# Side-chain replacements in an antibody Fv against secreted frizzled-related protein 3

The target was the FZ domain of human secreted frizzled-related protein 3: AACEPVRIPLCKSLPWNMTKMPNHLHHSTQANAILAIEQFEGLLGTHCSPDLLFFLCAMYAPICTIDFQHEPIKPCKSVCERARQGCEPILIKYRHSWPENLACEELPVYDRGVCISP

The starting Fv, with VH and VL each numbered sequentially, was: VH: EVQLVQSGAEVKKPGESLKISCKGSGYTFTDYNIGWVRQMPGKGLEWMGDIYPEKGLKTYSEKFKVQVTISADKSISTAYLQWSSLKASDTAMYYCARIELSSDDIVRAYFYYWGQGTLVTVSS VL: DIVMTQTPLSLSVTPGQPASISCRSSQSLLARNGINYLHWYLQKPGQSPQLLIYKASTRASGVPDRFSGSGSGTDFTLKISRVEAEDVGVYYCSQMNANSATFGQGTKVEIK

All structures and binding changes described here were predicted by computation, and none was measured.

## 1. VH Ile106 to Tyr

Replacing VH Ile106 with Tyr in CDR-H3 was predicted to improve binding. Isoleucine had rested against target His96 and hydrogen-bonded to it through the backbone. Tyrosine kept both interactions, reached target Gln39, Phe40 and Leu91, and added a main-chain hydrogen bond with Gln39. Next door, VH Asp105 gained a bond to the backbone of target Gly42. This fuller seating of the loop probably explained the gain, and the mutant became the baseline.

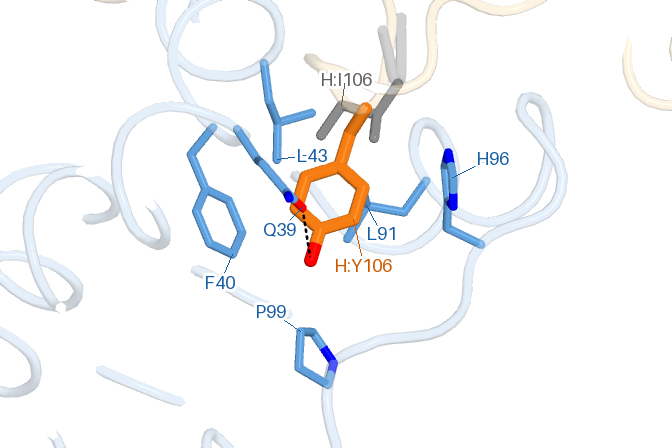
VH Ile106 (gray) to Tyr (orange), with target residues including Gln39, Phe40, Leu91 and His96 in blue. Only one of the repeated predictions is pictured each time, with dashes for its possible hydrogen bonds; a bond that most other predictions lack is treated as absent in the text.

## 2. VH 52, 58 and 106 with VL 31

With VH Tyr52 to Asn, VH Lys58 to Thr, VH Tyr106 to Leu and VL Ala31 to Gly, computed binding went up. In CDR-H2, Asn52 gave up the ring's contacts with target Ile92 and Arg95 but hydrogen-bonded to the backbone of target Lys93. VH Leu106 preserved the tyrosine's contacts, so these needed no aromatic ring. VH 58 and VL 31 stayed peripheral. No single replacement could be credited, and all four entered the baseline.

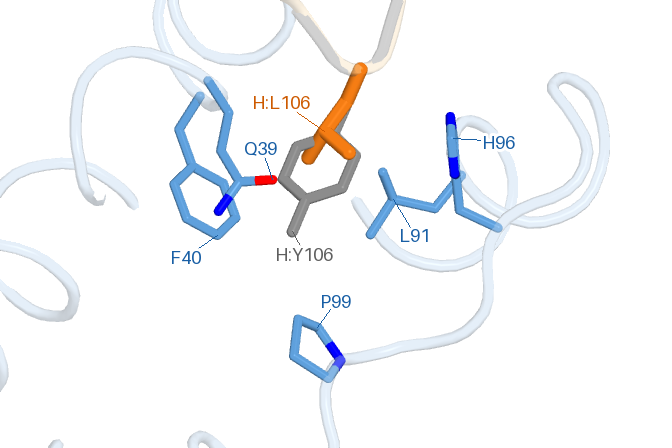
VH Tyr106 to Leu, with target Gln39, Phe40, Leu91 and His96.

## 3. VH 31, 105 and 106 with VL 99

Combining VH Asp31 to Trp, VH Asp105 to Asn, VH Leu106 to Phe and VL Asn99 to Arg was predicted to impair binding severely. The original residues had hydrogen-bonded to target Arg95, Gly42, Gln39 and Thr46, respectively. The mutant could not be placed reliably on the target, leaving no new contacts to interpret, and it was dropped.

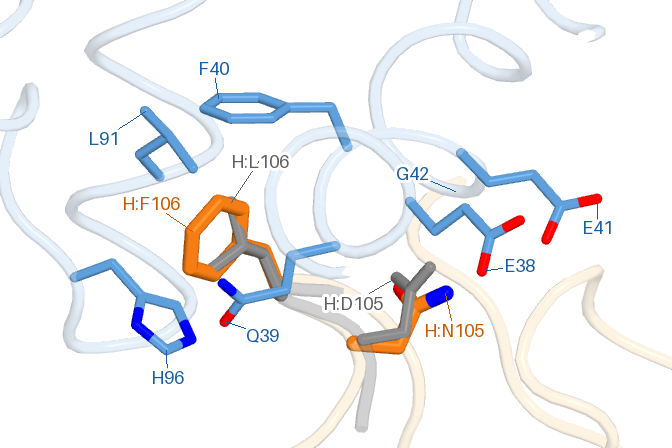
VH Leu106 to Phe and VH Asp105 to Asn, with target Glu38 through Gly42, Leu91 and His96.

## 4. VH 30, 53 and 106 with VL 96

Together, VH Thr30 to Tyr, VH Pro53 to Glu, VH Leu106 to Thr and VL Met96 to Tyr left computed binding about level. VH Glu53 formed a salt bridge with target Arg95, and VH Tyr30 retained a backbone bond to it. VL Tyr96 hydrogen-bonded to target Tyr94, while VH Thr106 kept leucine's contacts and added a bond to the backbone of target Gln39. The new polar interactions may only have repaid the cost of shedding water. The baseline stood.

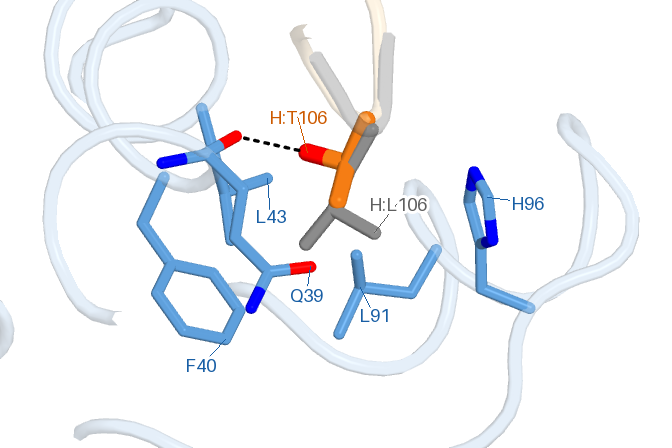
VH Leu106 to Thr, with target Gln39, Phe40, Leu43, Leu91 and His96.

## 5. VH 52 and 55 with VL 32 and 98

The set of VH Asn52 to Gln, VH Lys55 to Glu, VL Arg32 to Ser and VL Ala98 to Val was predicted to be harmless but no help. VL Ser32 gained a hydrogen bond to target Glu41, and VL Val98 reached target Ile90. VH Gln52 bonded to the backbone of target Ile92 instead of Lys93, while VH Glu55 largely let go of Ile92. A salt bridge appeared between VH Asp31 and target Arg95, but that between VH Asp50 and target Lys93 disappeared. Gains and losses plausibly cancelled, and the set was not kept.

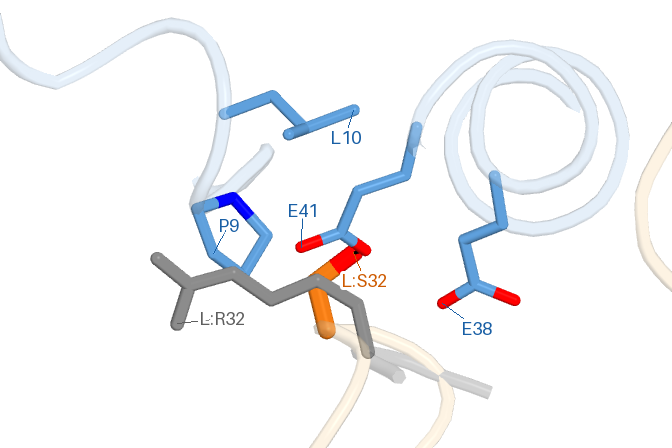
VL Arg32 to Ser, with target Pro9, Leu10, Glu38 and Glu41.

## 6. VL Arg32 to Ser

On its own, VL Arg32 to Ser outperformed the baseline in silico. This CDR-L1 arginine had lain against target Pro9, Glu38 and Glu41 without forming a salt bridge. Serine kept the backbone hydrogen bond to Glu41 and added another through its hydroxyl. A short donor apparently suited this acidic edge better than a long, flexible cation, which suggested that the other replacements in mutant 5 had masked a benefit. Serine joined the baseline.

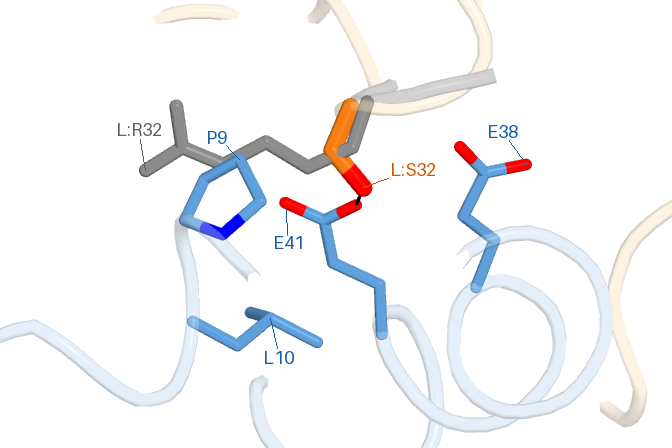
VL Arg32 to Ser, beside target Pro9, Leu10, Glu38 and Glu41.

## 7. VH 31, 33, 52 and 105

Computed binding went down sharply with four VH replacements: Asp31 to Glu, Asn33 to Lys, Asn52 to Asp and Asp105 to Gln. In the baseline, both asparagines had bonded to the backbone of target Lys93, and Asn33 also to target Arg95. A lysine beside those basic residues may have been repelled, but no trustworthy complex emerged, so the cause stayed uncertain. The baseline was retained.

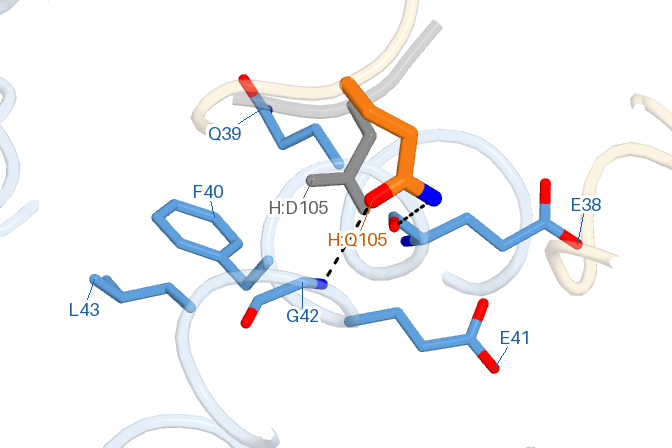
VH Asp105 to Gln, with target Glu38 through Leu43.

## 8. VH Asp104 to Tyr

Changing VH Asp104 to Tyr made the modelled interaction neither stronger nor weaker. The aspartate had only grazed target Gln39, and tyrosine merely brushed Glu38 and Gln39. This CDR-H3 position seemed too far out for a ring to find useful packing, and aspartate stayed.

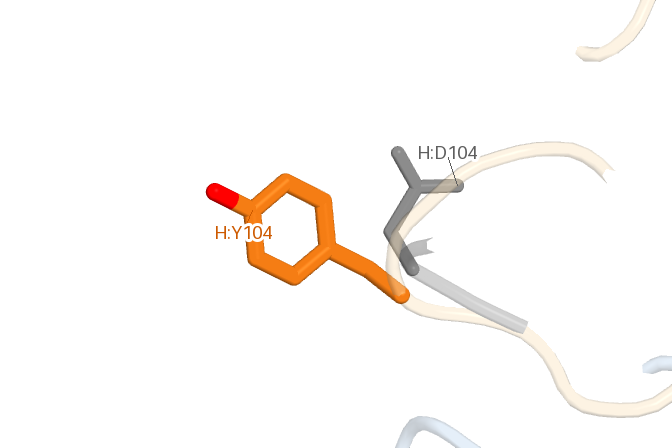
VH Asp104 to Tyr, with no target residue near enough to be drawn.

## 9. VH 31 and 105 with VL 98 and 99

The mutant carrying VH Asp31 to Glu, VH Asp105 to Glu, VL Ala98 to Leu and VL Asn99 to Ser underperformed badly in silico and was discarded. VL Ser99 lost asparagine's hold on target Thr46, although VL Leu98 now touched Thr46 and Ile90. VH Glu31 kept its backbone bond to target Arg95. The longer VH Glu105 bonded to the backbone of target Glu41 as well as Gly42, while VH Leu106 slipped off target Leu91.

Like mutants 3 and 7, this one replaced both VH Asp31 and VH Asp105, which cast suspicion on them without isolating either.

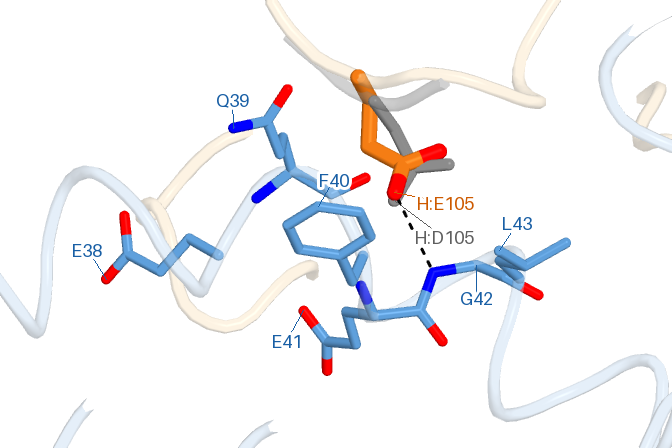
VH Asp105 to Glu, with target Glu38 through Leu43.

## 10. VL Ala98 to Val

Taken alone, VL Ala98 to Val in CDR-L3 was predicted to be neutral. Both residues leaned on target Tyr94 and bonded to it through the backbone, which requires no particular side chain. VH Asn33, Asp50 and Thr59 gained contacts with that tyrosine to no evident benefit, and alanine remained.

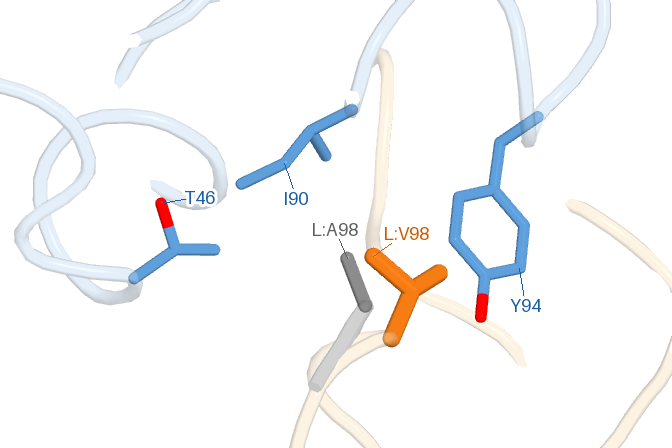
VL Ala98 to Val, with target Thr46, Ile90 and Tyr94.

## 11. VH Leu101 to Trp

With VH Leu101 to Trp in CDR-H3, the modelled interaction got weaker. Leucine had sat against target Tyr94, whereas tryptophan lost that contact and only skimmed target Arg95. The hydrogen bonds to Tyr94 from VH Asp50 and VL Ala98 also vanished. The indole was probably too bulky for this spot, and leucine was kept.

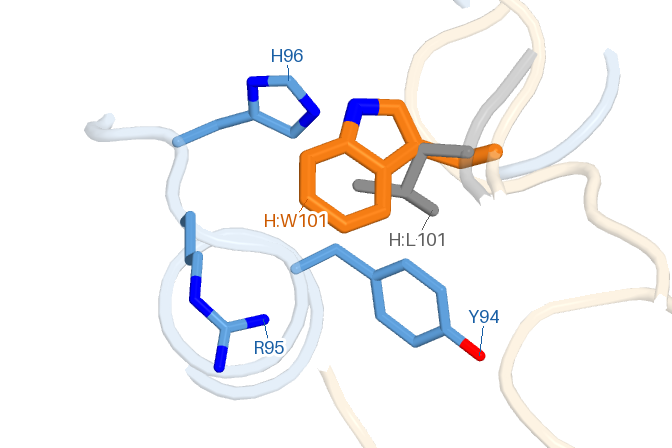
VH Leu101 to Trp, with target Tyr94, Arg95 and His96.

## 12. VH Leu57 to Glu

VH Leu57 to Glu in CDR-H2 was predicted to be slightly harmful. Glutamate lay along target Lys93 as leucine had, but formed no salt bridge, and VH Thr59 lost its hydrogen bond to that lysine. A nonpolar neighbour may better suit the lysine's aliphatic stem. The baseline did not change.

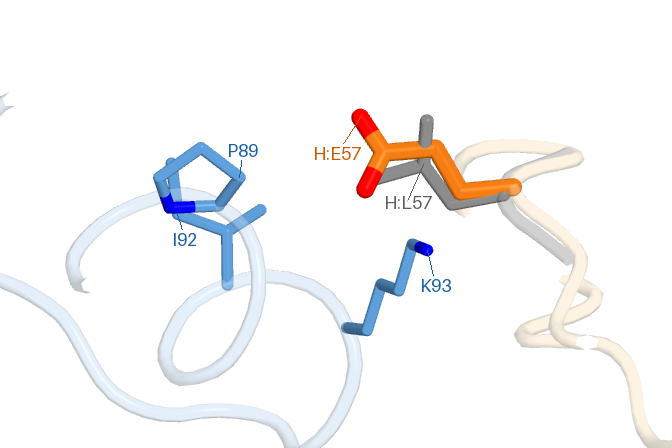
VH Leu57 to Glu, with target Pro89, Ile92 and Lys93.

## 13. VL Thr58 to Asp

Computed binding hardly moved with VL Thr58 to Asp. Neither residue made lasting contact with the target from this CDR-L2 position. VH Asn33 lost its bond to the backbone of target Lys93 at no apparent cost, and the replacement was not carried forward.

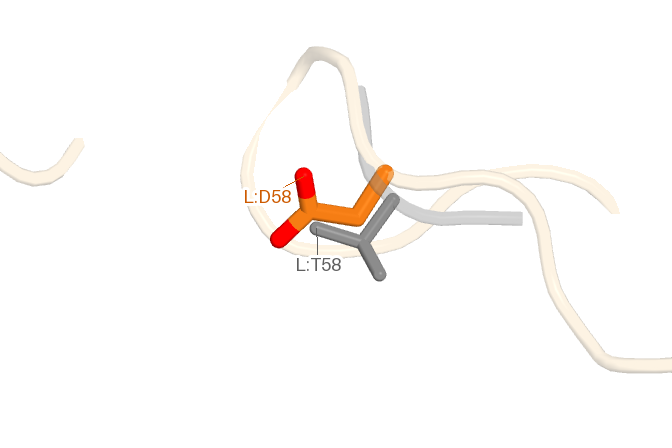
VL Thr58 to Asp, with no target residue close enough to appear.

## 14. VH Asn52 to Glu

VH Asn52 to Glu roughly matched the baseline in silico. Glutamate still touched target Lys93 but traded the bond to its backbone for a salt bridge with target Arg95. Hydrogen bonds from VH Asn33 to target Lys93 and from VH Asp50 to target Tyr94 were also lost. The exchange appeared about even, and asparagine stayed.

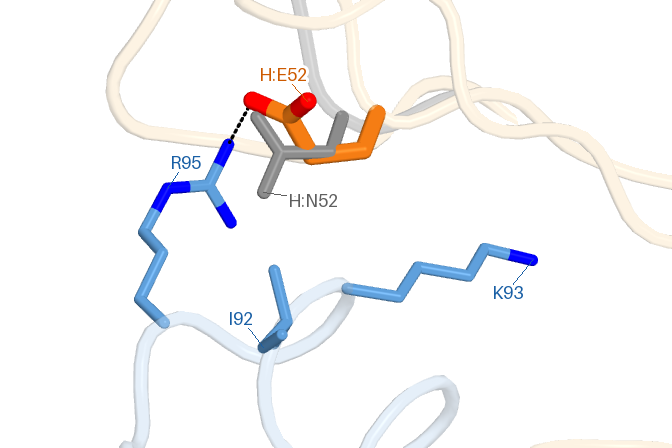
VH Asn52 to Glu, with target Ile92, Lys93 and Arg95.

## The final design and what the predictions favored

The best design was mutant 6, which far outperformed the starting Fv in silico. It carried VH Tyr52 to Asn, Lys58 to Thr and Ile106 to Leu, along with VL Ala31 to Gly and Arg32 to Ser.

Its sequence was: VH: EVQLVQSGAEVKKPGESLKISCKGSGYTFTDYNIGWVRQMPGKGLEWMGDINPEKGLTTYSEKFKVQVTISADKSISTAYLQWSSLKASDTAMYYCARIELSSDDLVRAYFYYWGQGTLVTVSS VL: DIVMTQTPLSLSVTPGQPASISCRSSQSLLGSNGINYLHWYLQKPGQSPQLLIYKASTRASGVPDRFSGSGSGTDFTLKISRVEAEDVGVYYCSQMNANSATFGQGTKVEIK

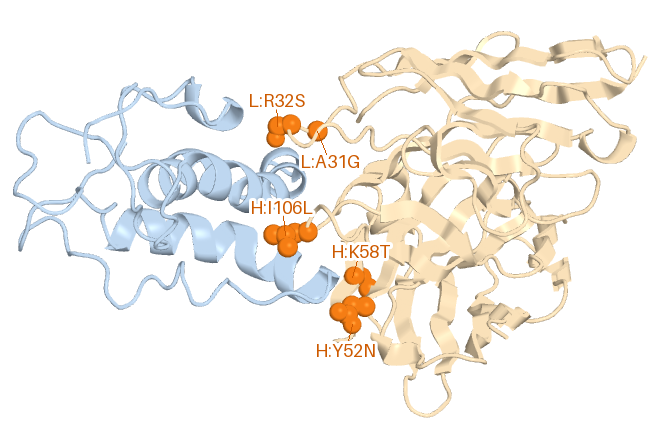
The final complex, with the target in pale blue, the Fv in pale orange and side chains that differ from the start as orange spheres.

The predictions favored a binder spanning target Glu38 to Thr46 and Leu91 to His96, with CDR-H3 bridging the two stretches. VH 106 did best when it reached target Gln39, Phe40 and Leu91 as well as His96, as Tyr, Leu and Thr all could. Target Tyr94 was met by modest aliphatic side chains at VH 101, VH 107 and VL 98.

Around that core, the favored design used short hydrogen-bonding residues: VL Ser32 at target Glu41, VH Asp105 at target Gly42, VL Asn99 at target Thr46, and VH Asn33, Asn52 and Thr59 at target Lys93. Mutants with extra salt bridges to target Arg95 brought no net predicted gain. The predictions argued against tryptophan at VH 101, mildly against glutamate at VH 57, and most strongly against the combinations that replaced both VH Asp31 and VH Asp105, although neither was tested alone.